Sequence replacements in a minibinder against a Drosophila protein

The target is tetratricopeptide repeat protein 36 homolog from Drosophila melanogaster.

Target sequence: MPQANLTLSPHDQQVLDSIFNPLELSSLQTNNLIPAESDLKDEEPDTQAIKASRELELKAIALSESGELDGALELFQQSLNLAQRASVLNNRAQTLRLAKRDEEALDDLNKALELANDQQTRTKCHAHCQRGVLYRKLDNLEAARADFEAAAQLGSKFAREQLVEINPYAALCNQMLRQAFDQLK

Starting binder sequence: SNEAAAEYLFKQLFKQVFKVIKKHLNNGSVPIAATLKEVKETIGDTIDQVVEELDDPDDVPFVLSPPVVRDIMQPIRHMVKYLVAEMRRRRAQ

The two are predicted to dock like this:
Amino acid sequence: MPQANLTLSPHDQQVLDSIFNPLELSSLQTNNLIPAESDLKDEEPDTQAIKASRELELKAIALSESGELDGALELFQQSLNLAQRASVLNNRAQTLRLAKRDEEALDDLNKALELANDQQTRTKCHAHCQRGVLYRKLDNLEAARADFEAAAQLGSKFAREQLVEINPYAALCNQMLRQAFDQLK
Amino acid sequence: SNEAAAEYLFKQLFKQVFKVIKKHLNNGSVPIAATLKEVKETIGDTIDQVVEELDDPDDVPFVLSPPVVRDIMQPIRHMVKYLVAEMRRRRAQ
């Protein structure tokens, strides 16, 4: 089935949104209102504590990428001791997931999403994606879907793909559209 | 079961909404906004009809949880967007 860009005029979009009752569609979004992933940013005050925390955070990320997970986790803790930052919690959660410490990763992601403000959309988006993956691994599809919806609202293509993959009616819809395609010609 | 009922509702929504949009696909004299209002009415009517068909007064009422309703309605919304884009494409030619 051809996937055209689903772009509607602002008026048609408003009418479409009014069709779907908010009680039935509390989490839905429109394509016209979703920012691009490239617009995601993390803005933080430029204090000495945050600068020092960021330097340790970068070293911890490098250790995690090299497979030195215990060393990375120690540096993440030192980074947090200097400044409680959502970015550090989010990156530590990724390392904890690599270490198969999923419950601790969930705790960090919960804290990261509590701390992140509206100027930290990149951290929010990534943390929602990570928590969604963990909930999907736990077969908690309701919680996973909620996290992927939040990340998709922030522009995550990965989250949008996850939502299609775990929504059985999305696959059925595509199948029925393919079967009905000849009626459109 | 509630899974079978939810699938039945989805299939009925797909069929009825698709029929409405297909009816107007090749008729440029009907505004797209009017077509979307008819889609809204059709969605409501279809939900009411399916609830009536599946509701057994001697049994537990047919109720779908909000996450299930969301899973049903999200693909219907995307299908409508796709078909409206197709309507605009044909009218621009």

All structures and outcomes here are inferred from computed predictions, and none is measured.

1. How does K11F+F14M+V39G+M73W compare with the starting binder? Result: It is predicted to bind more weakly, and the start remains the current lead. Originally, K11 and F14 in binder helix 1 lie against target M176, with F14 also reaching target C173 and L177, while M73 in helix 3 meets target F20 and L25. The mutant cannot be placed reliably, so its contacts are unknown. Losing the ring at 14 may spoil the packing, and glycine may loosen helix 2.

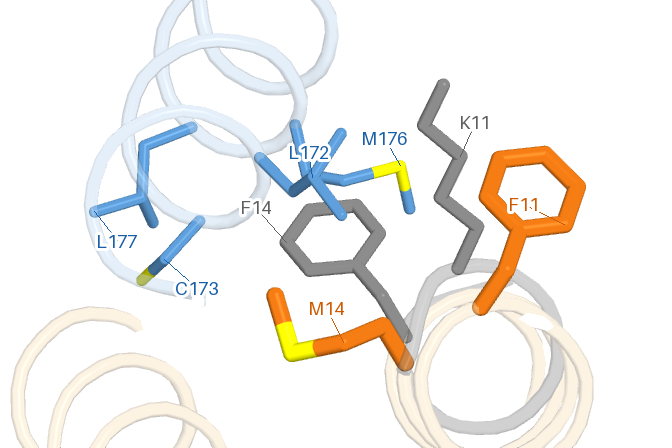
F14M and K11F beside target L172, C173, M176 and L177, with old side chains gray, new ones orange and target residues blue. These views use one predicted model apiece and draw its polar contacts as dashes; the text goes by what most predictions agree on, which may be fewer bonds.

2. What does K11S+L25V+R70N+K81Y do? Result: It is predicted to be tolerated, and the current lead stays. The shorter S11 and V25 in helix 1 only graze target M176 and L184, respectively. In helix 3, Y81 keeps the lysine's contacts with target L6 and L16, adding target L8 and a hydrogen bond to target Q13. Gains and losses may cancel.

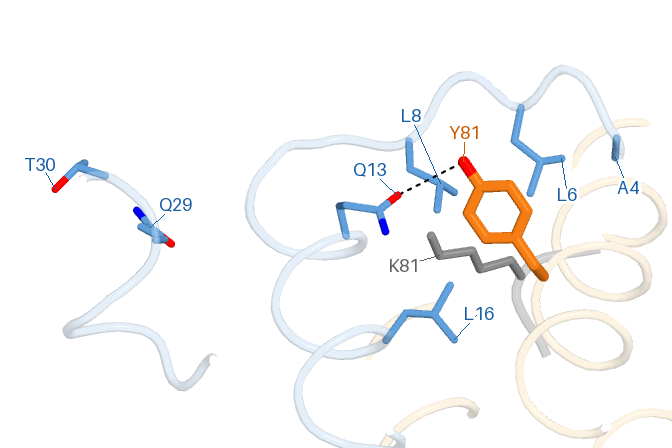
K81Y with target L6, L8, Q13 and L16.

3. How does A6F+V69S+P75W+K81I fare? Result: The calculation disfavors it. In the current lead, P75 in helix 3 sits against target Y169, A170 and C173, and K81 against target L6 and L16, while A6 and V69 make little or no contact. Tryptophan may be too bulky at 75, but no dependable model of the mutant complex emerges to check this.

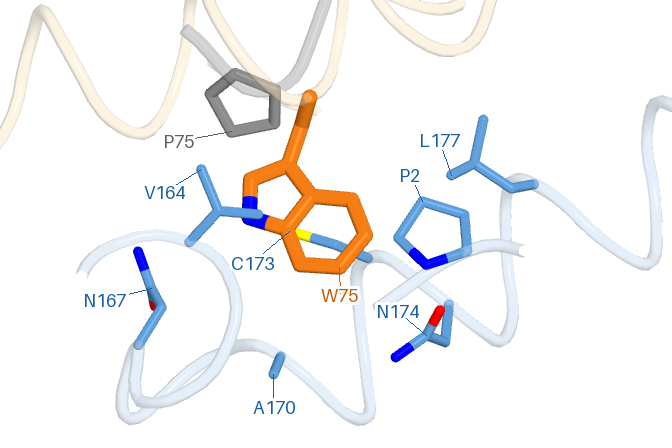
P75W with target V164, N167, A170 and C173.

4. What follows from F18Y+R70T+R77F+R88N? Result: The combination is predicted to be damaging. It removes the helix 3 arginines that form salt bridges to target D17 (from R77) and target D12 (from R88). It also adds a hydroxyl to F18, which lies against target A180, Q183 and L184. Lost charge pairing is a plausible cause, although the mutant's placement is uncertain.

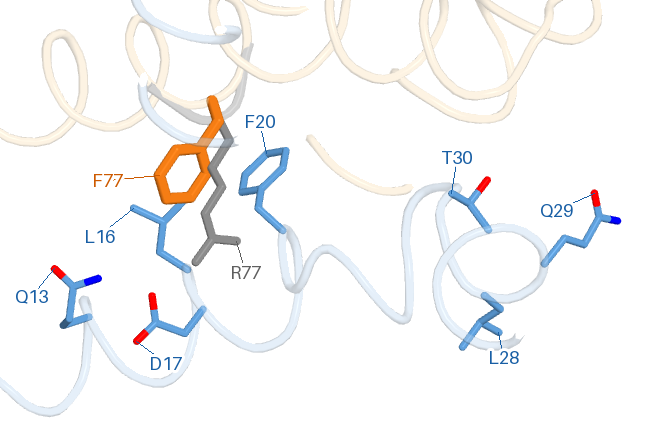
R77F with target Q13, L16, D17 and F20.

5. What is the effect of F14L+I72F+P75T+H78N? Result: It is predicted to destabilize the complex. Binder F14, I72 and P75 all rest on the target's helical stretch from Y169 to L177, and reshaping them together may upset that fit. With no trustworthy arrangement for the mutant, no single replacement can be blamed.

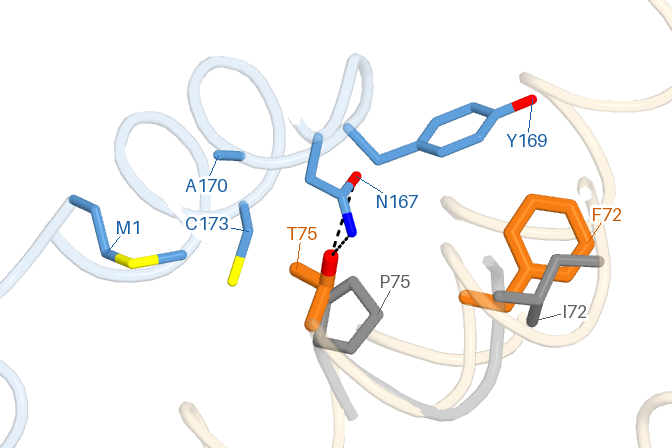
P75T and I72F with target N167, Y169, A170 and C173.

6. What happens with P75Q alone? Result: This mutant is predicted to bind more tightly and becomes the current lead. Glutamine keeps proline's contacts with target Y169, A170 and C173, adds target N167 and hydrogen-bonds to the backbone of target V164. The binder shifts, bringing H78 against target V164 and losing the hydrogen bond from K22 to target Q183. A flexible amide seems to suit this junction of helix and loop, and removing proline may also steady helix 3.

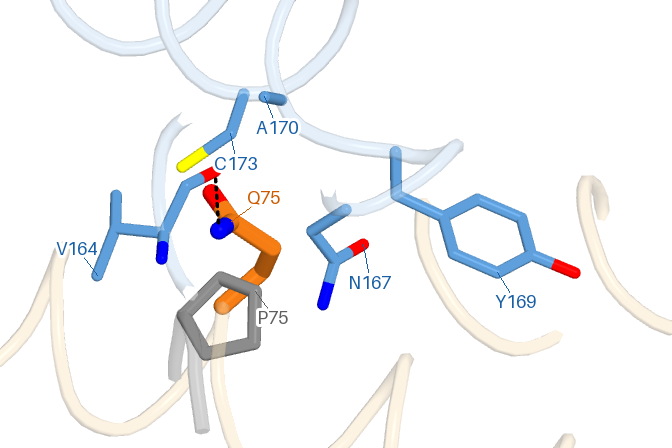
P75Q with target V164, N167, Y169, A170 and C173.

7. What does A85L do on this background? Result: It is predicted to be tolerated, with no clear gain, and is not kept. Alanine in helix 3 only brushes target L6, whereas leucine reaches target Q3. Elsewhere, the salt bridge from binder D71 to target R145 is lost, perhaps offsetting the added contact.

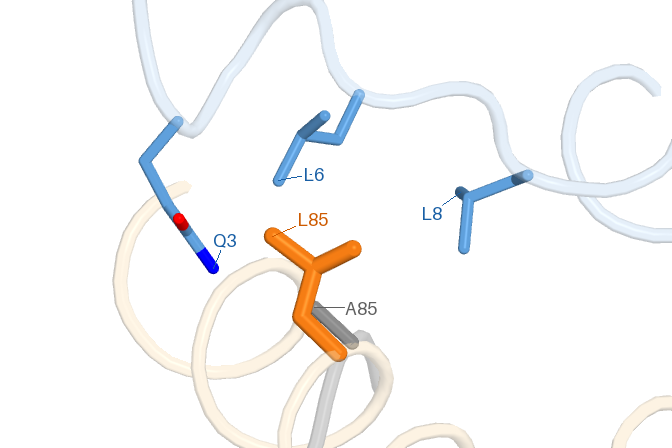
A85L with target Q3, L6 and L8.

8. How does K22Y+K81Q+Y82F+L83Y compare? Result: Predicted binding is about the same, so the current lead stands. Y22 meets target L184 as lysine did. Q81 turns glancing contacts into packing with target L8 and L16 and a hydrogen bond to target Q13. F82 lies against target L6, L177 and F181, while position 83 trades target F181 for L177 and L184. Against these gains, binder D71 loses its salt bridge and M73 leaves target F20.

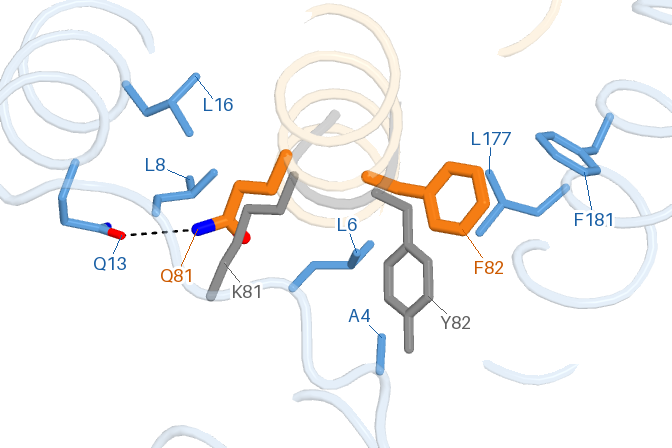
Y82F and K81Q with target L6, L8, Q13, L16, L177 and F181.

9. What comes of K37Y+K40V+A85L+R90Y? Result: The calculation is indifferent, and these replacements are set aside. In helix 2, V40 meets target I19 as lysine did, suggesting that this contact needs only hydrocarbon. The binder shifts and L85 settles against target T7 and L8. Both tyrosines replace marginal contacts, and neither finds a steady partner.

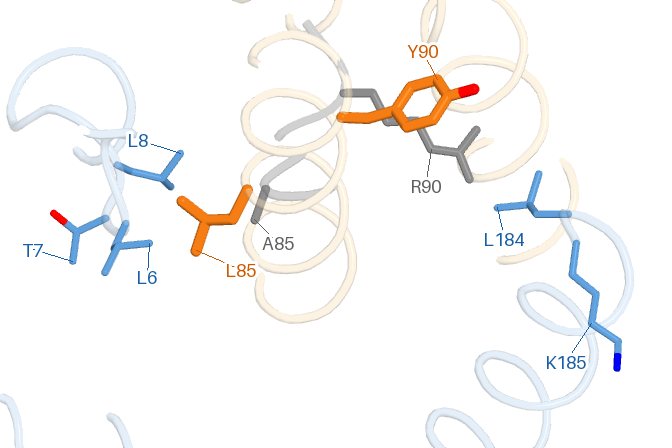
A85L and R90Y with target L6, T7, L8, L184 and K185.

10. How does A6G+P67Q+V68T+A85L fare? Result: It is predicted to be slightly advantageous and becomes the current lead. In helix 3, T68 sits more firmly against target Y169 than valine did, Q67 begins to brush target R145 and E149, and L85 covers target L6 and L8. G6, like alanine, hardly meets the target. Since A85L alone was neutral, the small gain probably involves the other replacements, though none is isolated.

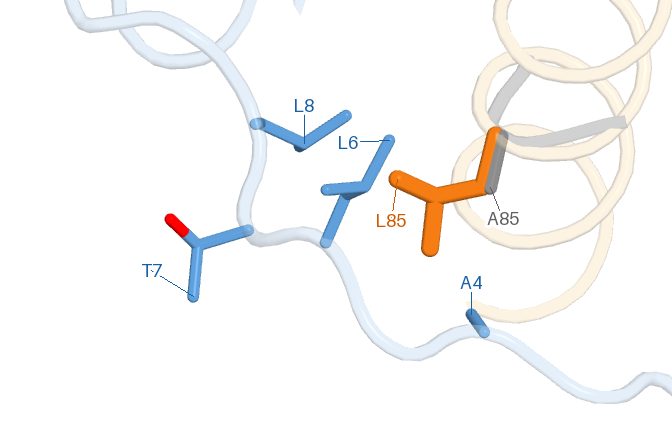
A85L with target A4, L6, T7 and L8.

11. What is the effect of Q74R+Q75E+Y82V+R88K? Result: These helix 3 replacements are predicted to be tolerated, leaving the current lead in place. R74 loses the hydrogen bond to target N167, and K88 has no steady salt bridge to target D12. E75 keeps glutamine's packing but not its bond to the target V164 backbone. Position 82 moves from target P2 to the hydrophobic L177 and F181, which may compensate.

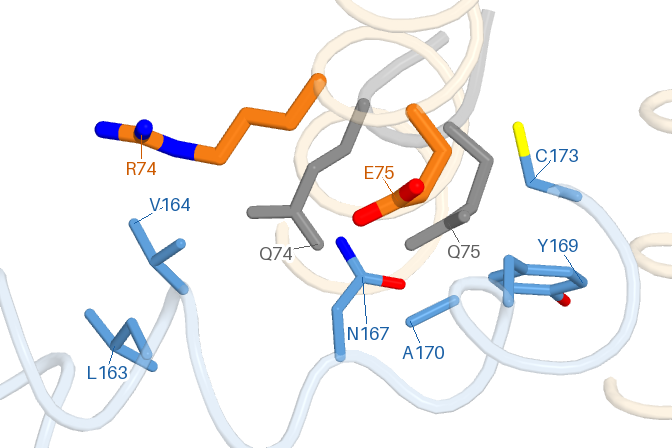
Q75E and Q74R with target L163, V164, N167 and Y169.

12. What happens with K22D+L36W+I76Y+Y82L? Result: The set is predicted to weaken binding. L36 in helix 2 lies against target V15 and I19, but tryptophan instead meets target F20, N21, P22 and L25 as the binder shifts. D22 leaves target L184, Y76 retains little contact with target F20, and binder F14 and F18 both lose packing. The larger rings may push the binder out of register.

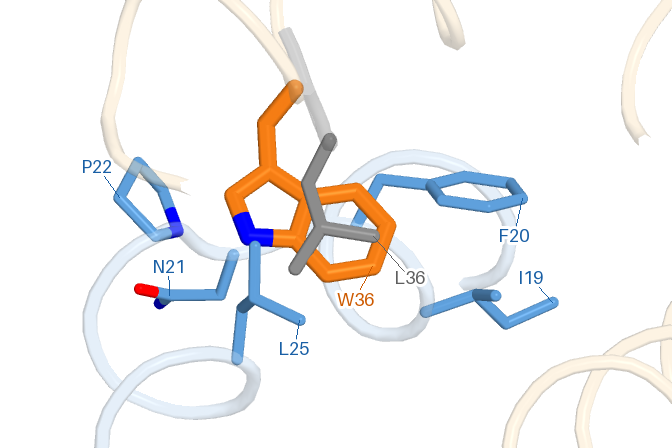
L36W with target I19, F20, N21, P22 and L25, the old binder superimposed on the new placement.

13. What does M73V+Q74T+I76F+H78V do? Result: It is disfavored by the calculation. V73 leaves target F20 for E24 and L28, although F76 still meets that ring. T74 loses the hydrogen bond to target N167, V78 scarcely reaches target V164, and the unchanged Q75 loses its bond to the target backbone. The short, beta-branched side chains may lack reach and suit helix 3 poorly.

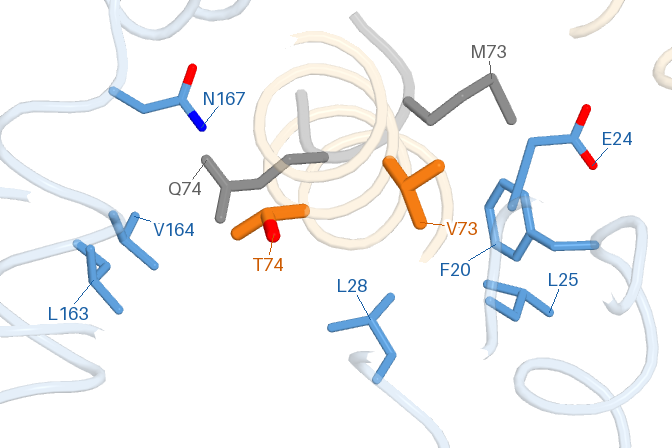
Q74T and M73V with target F20, E24, L28, L163, V164 and N167.

14. How does L25M+K81E+Y82V+R88K compare? Result: It is predicted to strengthen binding and becomes the current lead. M25 keeps the contact with target L184, and here K88 preserves the salt bridge to target D12. E81 adds target L16 to the existing contact with target L8, V82 exchanges target P2 for F181, and binder L83 takes over target L177 from binder M79. Better packing on the target's helices may explain the gain. Y82V+R88K also appeared in the neutral mutant 11, so the credit cannot be assigned.

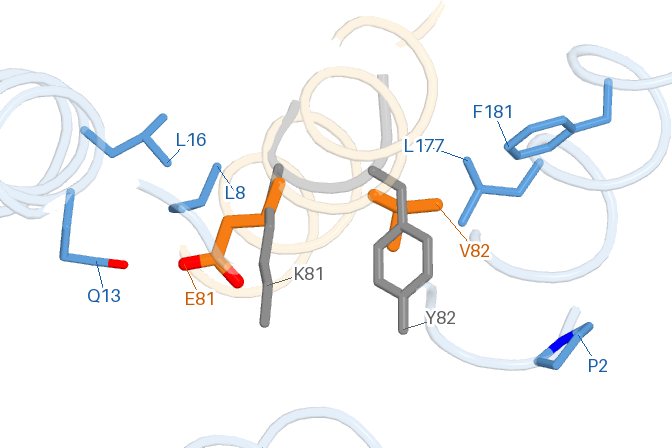
K81E and Y82V with target P2, L8, L16, L177 and F181.

15. What follows from K15N+Q67T+Q75E+E81T? Result: This mutant is predicted to bind more weakly. E75 again lacks the bond to the target V164 backbone, and T81 leaves target L8 and L16 for A4. The binder shifts, separating Q74 from target L163, breaking its hydrogen bond to target N167 and drawing H78 away from target V164. Q75E was tolerated in mutant 11, so the combined losses are a likelier cause than that replacement alone.

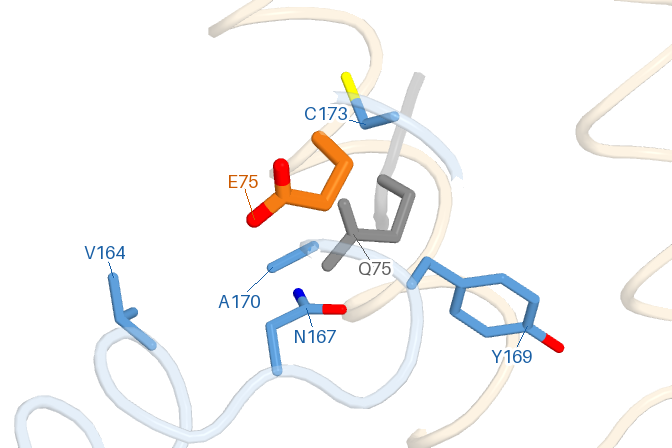
Q75E with target V164, N167, Y169, A170 and C173.

16. What happens with R70I alone? Result: It is slightly disfavored by the calculation and is not kept. Arginine in helix 3 lies against target L25, whereas isoleucine only grazes target E149. Binder Q74 loses target L163 but gains a hydrogen bond to target E149. These mixed changes do not clearly explain the small decline.

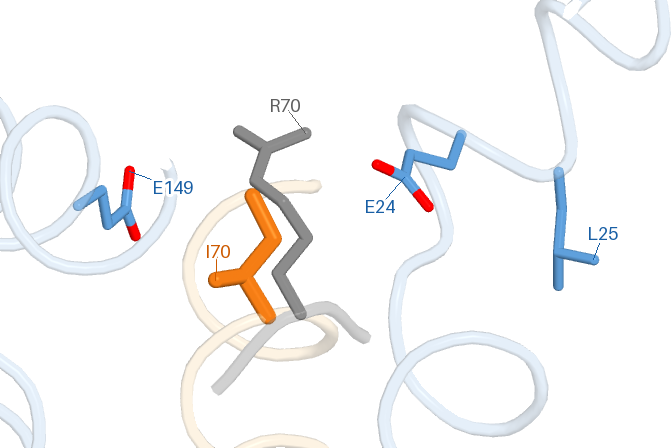
R70I with target E24, L25 and E149.

The best design overall is mutant 14, which the calculation favors over the start by a large margin. It carries A6G+L25M+P67Q+V68T+P75Q+K81E+Y82V+A85L+R88K, and its interface is predicted with moderate confidence.

Final binder sequence: SNEAAGEYLFKQLFKQVFKVIKKHMNNGSVPIAATLKEVKETIGDTIDQVVEELDDPDDVPFVLSPQTVRDIMQQIRHMVEVLVLEMKRRRAQ

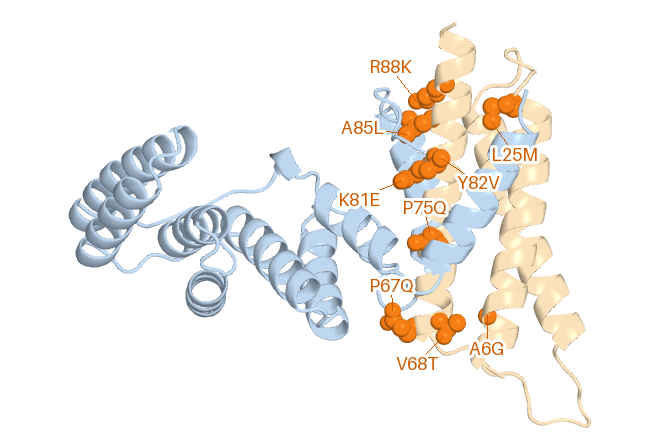
The whole final complex, with the target pale blue, the binder pale orange and side chains that differ from the start as orange spheres.

For this target, the predictions favor a broad hydrophobic face with a few polar anchors. In binder helix 1, the rings of F10, F14 and F18 cover the target from Y169 to L184. Binder L36, I43, M73, I76 and V80 supply nonpolar side chains for target V15, L16 and F20. Farther along helix 3, V82 and L83 meet target F181, while V84 and L85 meet the target loop around L8.

The best-supported polar choice is glutamine at binder position 75, the only replacement favored in isolation, which works beside Q74 around target V164 and N167. Binder D71, R77 and a basic residue at 88 pair with target R145, D17 and D12, although the bridges from 71 and 88 are absent in some tolerated mutants. Binder positions 81 and 82 accept varied side chains.

The predictions argue against combinations that put bulky rings at binder positions 36, 73, 75 or 76, remove the ring at 14, crowd beta-branched residues into 73 to 78, or strip the positive charges from both 77 and 88. Each of these cautions rests on mutants with several replacements, so it applies most firmly to the combinations tried.